Engineer: Which surface does this minibinder cover on its target, a substrate-binding domain-containing protein from Brasilonema?

Target: MSSRHLKPDEQQDLLGNKLQQNPVADDIIAIVVNRNLGISNLTVEQLKGIYTGTFLNWKDVGGSDVPITPYSRPLEASGTTEFFKENVLQGQNFGKNVQFQPTTSRIQKIIGESNLGGIYYLTSSEISKSLVKSLRINGTDHKEIEKYPIIRRLFVITKQDSRQDEQIGNSYVKLLKTEEGQKLIKEALHEAQ

Starting binder: MSLKELLELIRESFRTGKSFEPIPHKSEEELKKAIERARKGEYPPSPFFEKIFEKLAERLLNR

Structure prediction before any mutation:
Amino acid sequence: MSSRHLKPDEQQDLLGNKLQQNPVADDIIAIVVNRNLGISNLTVEQLKGIYTGTFLNWKDVGGSDVPITPYSRPLEASGTTEFFKENVLQGQNFGKNVQFQPTTSRIQKIIGESNLGGIYYLTSSEISKSLVKSLRINGTDHKEIEKYPIIRRLFVITKQDSRQDEQIGNSYVKLLKTEEGQKLIKEALHEAQ
Amino acid sequence: MSLKELLELIRESFRTGKSFEPIPHKSEEELKKAIERARKGEYPPSPFFEKIFEKLAERLLNR
């Protein structure tokens, strides 16, 4: 799983200096649908099939006879879209039924107010709970971060050599962990890069 | 050492690749490659973290 700790044989460089793994951010990607949709869980493979056009109706994944409308932001407008395509779709193209919209708030409004069959992926902090509900993925709620499968965990590895490089690395990690550093990380995760 | 001097040292470390290895992805293969590079002292540049650093440095110096 992507968030594993360094193994004992990975904790030193070839000169014997300790390599420290510094967790600096988590970006949890929730999957949301209309609150009245009668489904509560998808597998990662079902989610992939939904977004690649393999599954066109919710009945194909154990739900009601309702057409699926997968929503996305354009790739160039969203770093979350790039992550989803590369890590959930494994680089495969979006299906032809995917509907593109400019903003997360517009997508959630459409799903909640107009489209029972809509589905979307977004950073969990952006969920509008009055409009949509989140699904379990592989039986796991997005709040169970150690088991949840759709998460970016960001680390910085620093060399602990009792020299200036250690001071520089530690100082950078400290800056990233400030409130402003965390805000900038979240902004960068949403940008197309 | 002043804040400005510290920020310049961090900025230079992105050019030389000496101080840290950012791991922005969660695949096991990418993690192993990053660890192997770090163990060799080969810290490739990270445009993602460099952009974050520059924005943070600008805000800290403009207080």

Analyst: It covers a strand edge and neighbouring helices. The binder's strand pairs with the target's Phe155 and Ile157, while its first and third helices lie against a largely hydrophobic face including Tyr172, Leu175 and Leu184. All structures and outcomes here are computed, not measured.

Engineer: Is mutating the binder's histidine 25 to alanine likely to gain or lose affinity?

Analyst: Likely neither. Histidine only grazes the target's Arg153 and alanine makes no lasting contact, so there seems little to lose. Histidine stays.

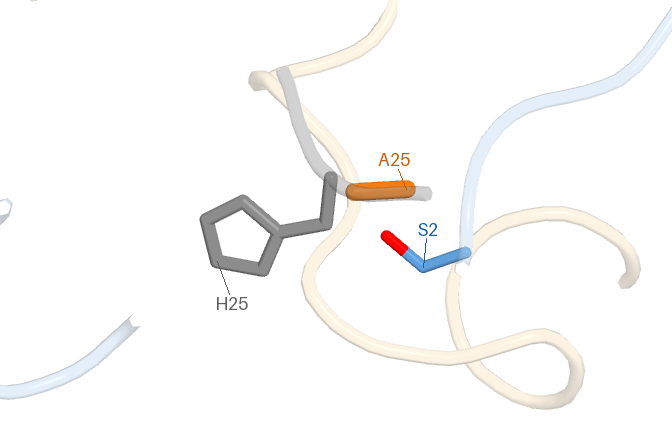
Histidine 25 to alanine near the target's Ser2, with old side chains gray, new ones orange and target residues blue. Dashes in these pictures mark polar contacts in a single prediction; the text counts only contacts that most of the models share.

Engineer: Does leucine 56 to tryptophan make it a weaker binder?

Analyst: Yes, it is predicted weaker, so leucine stays. On the third helix, leucine nestles against the target's Leu175, Glu180, Gly181 and Leu184. Tryptophan loses Gly181, perhaps because its broad ring cannot settle as closely.

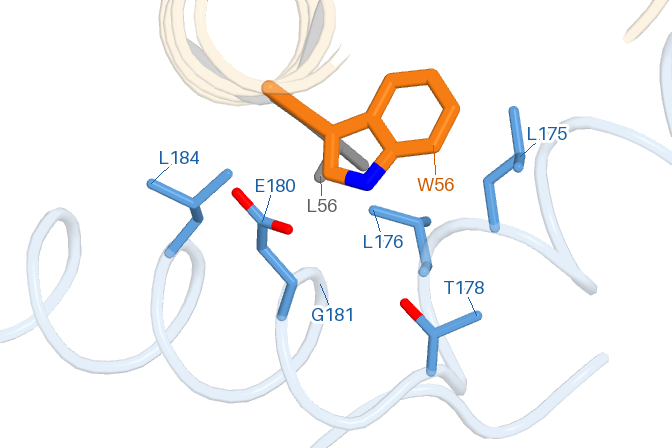
Leucine 56 to tryptophan, with the target's Leu175, Glu180, Gly181 and Leu184.

Engineer: Would proline 24 to methionine be a stronger or weaker candidate?

Analyst: Stronger, the predictions say, and it becomes the best design so far. Proline, in the binder's strand, hardly reaches the target's Leu154, whereas methionine lies against both Leu154 and Arg152. A longer, flexible hydrophobic side chain probably covers that surface better.

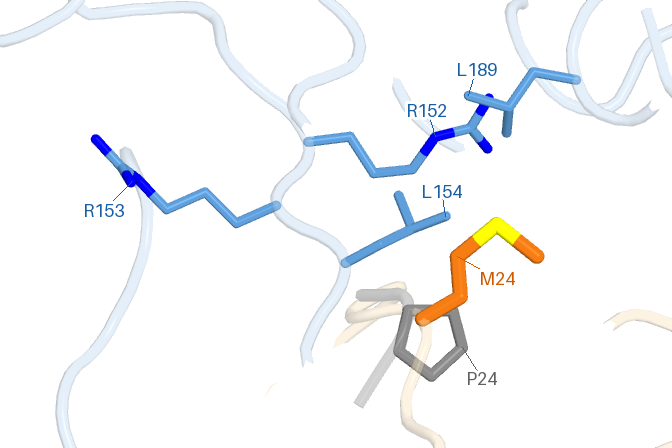
Proline 24 to methionine, with the target's Arg152, Leu154 and Leu189.

Engineer: How does lysine 26 to proline change affinity?

Analyst: It probably lowers it, so lysine stays. This loop lysine has no stable contact, and proline gains the target's Phe155. However, the binder's Leu31 and Ile35 lose their contacts near the target's N-terminus, though Ile35 finds Leu14. The rigid proline may redirect the second helix.

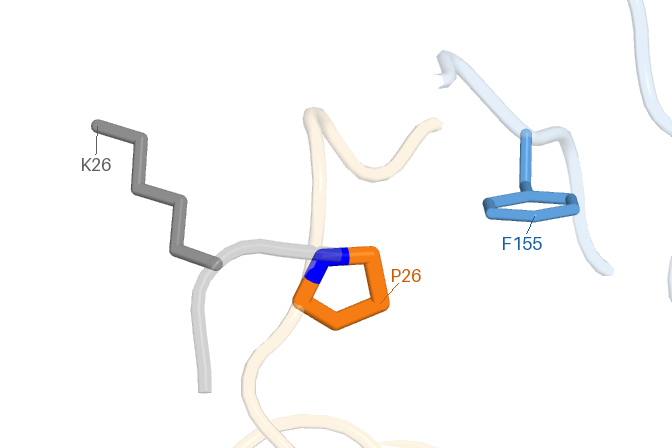
Lysine 26 to proline beside the target's Phe155, with the old binder superimposed on the new pose.

Engineer: I'm curious whether phenylalanine 49 to isoleucine holds the target more firmly than the best design so far.

Analyst: No, less firmly in the prediction, and it is dropped. From the third helix, phenylalanine reaches the target's Leu154 and Leu176, and its backbone hydrogen-bonds to Tyr172. Isoleucine merely rests against Tyr172, so it seems too short for this hydrophobic space.

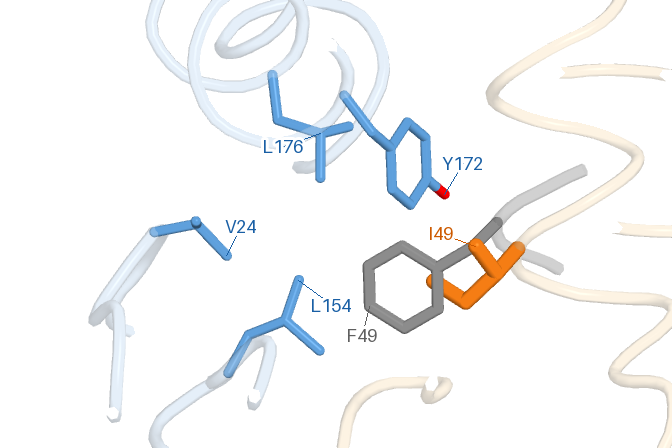
Phenylalanine 49 to isoleucine, with the target's Leu154, Tyr172 and Leu176.

Engineer: Is phenylalanine 48 to methionine likely to gain or lose affinity?

Analyst: Affinity probably holds. Methionine gives up the target's Leu154 but keeps Ala188 and Leu189, suggesting that this neighbouring position needs no aromatic ring. With no gain, phenylalanine remains.

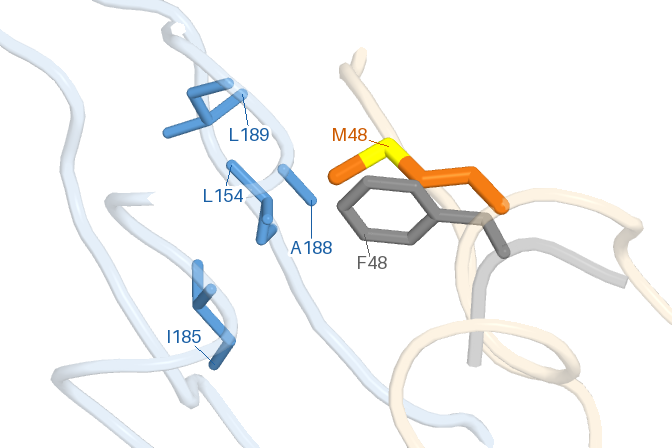
Phenylalanine 48 to methionine, with the target's Leu154, Ala188 and Leu189.

Engineer: Does arginine 39 to lysine weaken binding?

Analyst: No, binding is predicted stronger, and lysine is carried forward. On the second helix, arginine hydrogen-bonds to the target's Gln12 backbone and touches Asp13 and Leu19. Lysine bonds to the Asp9 backbone instead and touches Glu10 and Asp13; both keep a backbone bond with Leu14. The binder's Lys26 also gains a salt bridge to the target's Glu82. Which change matters is unclear.

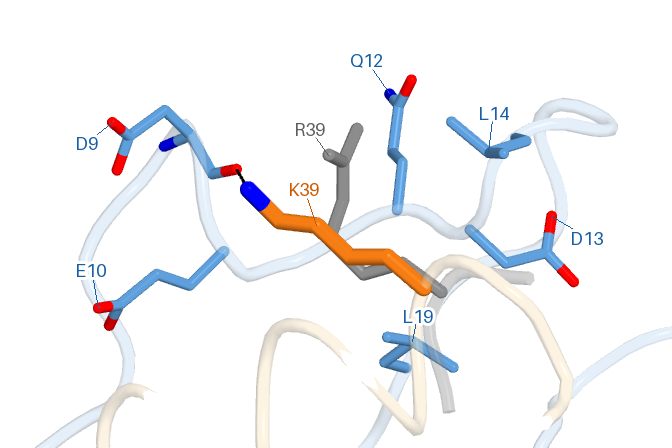
Arginine 39 to lysine, with the target's Asp9, Glu10, Gln12, Asp13 and Leu19.

Engineer: Would leucine 56 to valine be stronger or weaker?

Analyst: Weaker, by the prediction, so leucine stays. Valine keeps the target's Leu175 and Leu184 but loses Glu180 and Gly181. Both the larger and the smaller replacement lose Gly181, which suggests that leucine's particular shape suits this spot.

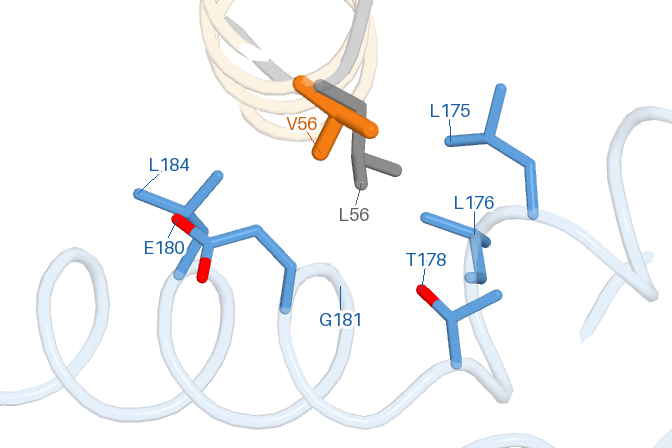
Leucine 56 to valine, with the target's Leu175, Glu180, Gly181 and Leu184.

Engineer: How does histidine 25 to valine change affinity?

Analyst: It probably raises it, giving the best design so far. By now histidine has a backbone bond with the target's Arg153 and touches Arg153 and Phe155, and valine does the same. Next door, the binder's Lys26 trades its salt bridge for contacts with the target's Phe83 and Asn87. Valine favors strands more than histidine or alanine does, so it may steady this segment.

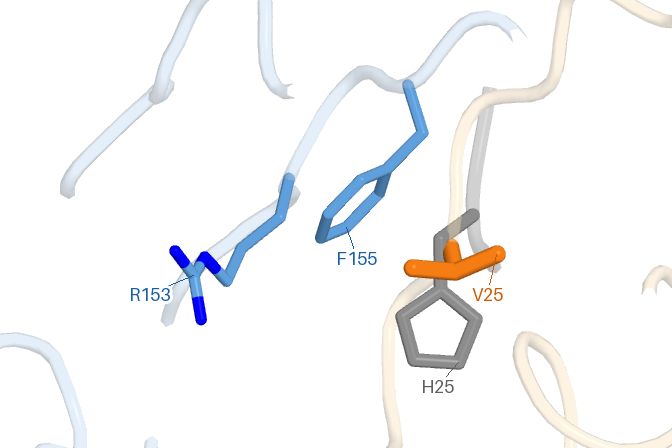
Histidine 25 to valine, with the target's Arg153 and Phe155.

Engineer: Does glutamate 21 to aspartate leave the target more firmly bound?

Analyst: No, about as firmly in the prediction, so glutamate stays. This strand residue hydrogen-bonds to the target's Ile157 backbone to backbone, and shortening the side chain preserves that.

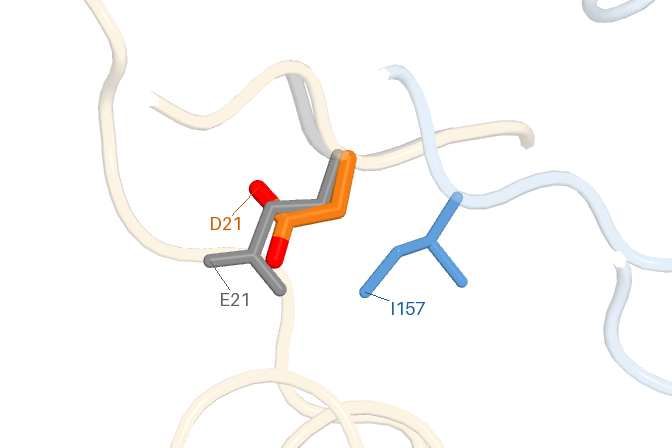
Glutamate 21 to aspartate beside the target's Ile157.

Engineer: Is glutamate 21 to lysine likely to gain or lose affinity?

Analyst: Likely neither, and glutamate stays again. The bond to the target's Ile157 survives charge reversal too, so the backbone appears to do the work here.

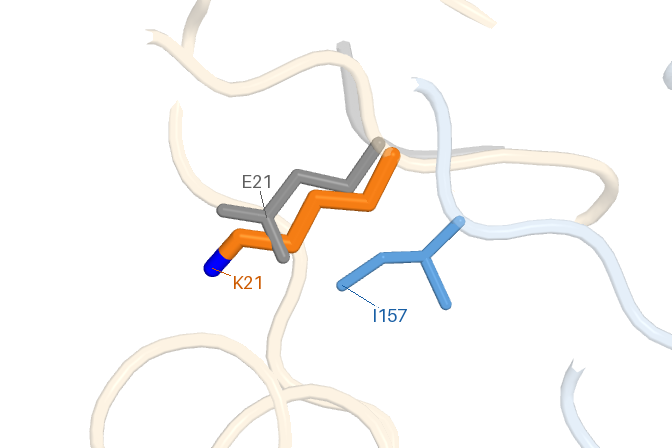
Glutamate 21 to lysine beside the target's Ile157.

Engineer: Does serine 19 to alanine make it a weaker binder?

Analyst: No, predicted binding is about the same, and serine is kept. In the loop before the strand, alanine loses serine's hydrogen bond to the target's Asp165 but still touches Asp165 and Ile168. Water may readily replace that bond.

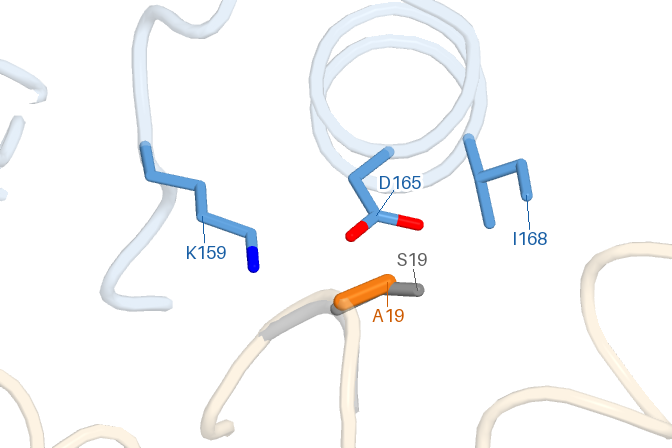
Serine 19 to alanine, with the target's Lys159, Asp165 and Ile168.

Engineer: Would alanine 38 to isoleucine be a stronger or weaker candidate?

Analyst: It is predicted stronger and becomes the best design so far. On the second helix, alanine touches the target's Leu19, while isoleucine meets Ile157. The binder's Ile23 gains Ile157 too, so the added bulk plausibly completes a hydrophobic cluster over the paired strands.

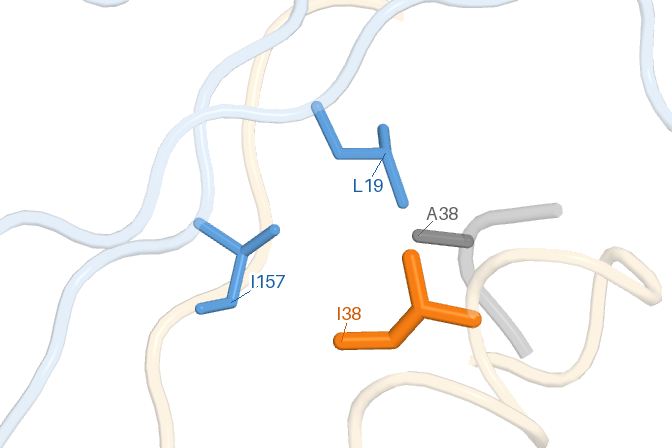
Alanine 38 to isoleucine, with the target's Leu19 and Ile157.

Engineer: How does lysine 39 to valine change affinity?

Analyst: It probably leaves it unchanged, so lysine remains. Lysine now touches only the target's Leu15, and valine touches Gln11 instead. Partners here keep shifting, and positive charge seems unnecessary.

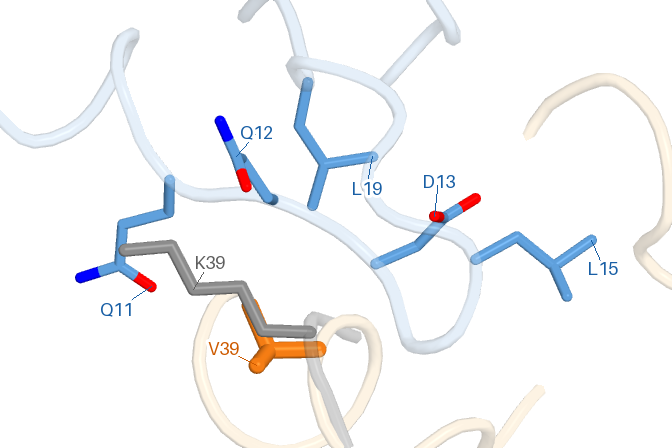
Lysine 39 to valine, with the target's Gln11 and Leu15.

Engineer: Does leucine 7 to glutamine hold the target more firmly than the best design so far?

Analyst: No, far less firmly in the prediction, and it is dropped. Leucine, on the first helix, only brushes the target's Leu175, and glutamine has no lasting contact. That hardly explains so large a fall. Elsewhere, the binder's Ile52 loses the target's Leu184, and its Glu28 loses a salt bridge to the target's Arg153. A polar side chain may disturb the binder's own helix packing.

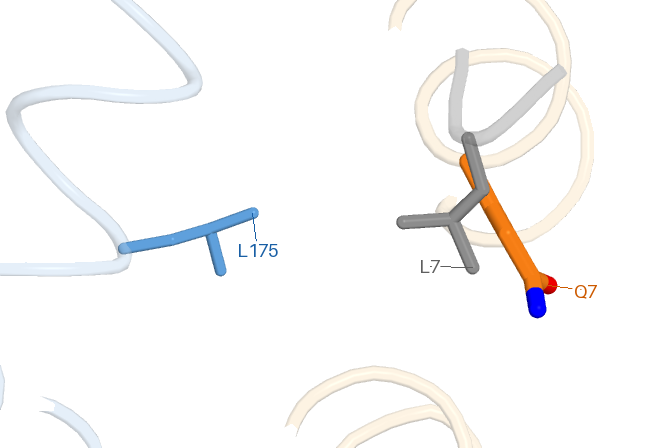
Leucine 7 to glutamine near the target's Leu175.

Engineer: Which design is best overall?

Analyst: The one combining proline 24 to methionine, histidine 25 to valine, alanine 38 to isoleucine and arginine 39 to lysine. It is predicted to bind far better than the start, with a confidently modelled interface.

Final binder: MSLKELLELIRESFRTGKSFEPIMVKSEEELKKAIERIKKGEYPPSPFFEKIFEKLAERLLNR

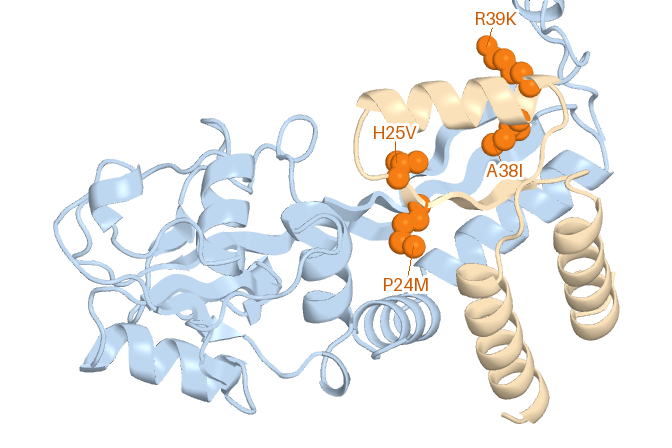
The final complex, with the target pale blue, the binder pale orange and side chains that differ from the start as orange spheres.

Engineer: What does this target want from a binder?

Analyst: The predictions favor a strand paired with the target's Arg153, Phe155 and Ile157, reinforced by hydrophobic side chains: the binder's Met24 against the target's Leu154, Val25 against Phe155 and Ile38 against Ile157. On the helical face, they favor the long ring of the binder's Phe49 and the medium-sized Leu56. The binder's Ile10, Phe14, Phe20 and Phe53 surround the target's Tyr172, though no trial probes them.

Binder positions 19, 21 and 48 tolerate the replacements tried, and 39 does better with lysine than arginine but also accepts valine. The predictions argue against proline at 26, isoleucine at 49, enlarging or shrinking Leu56 and, most strongly, replacing Leu7 with polar glutamine.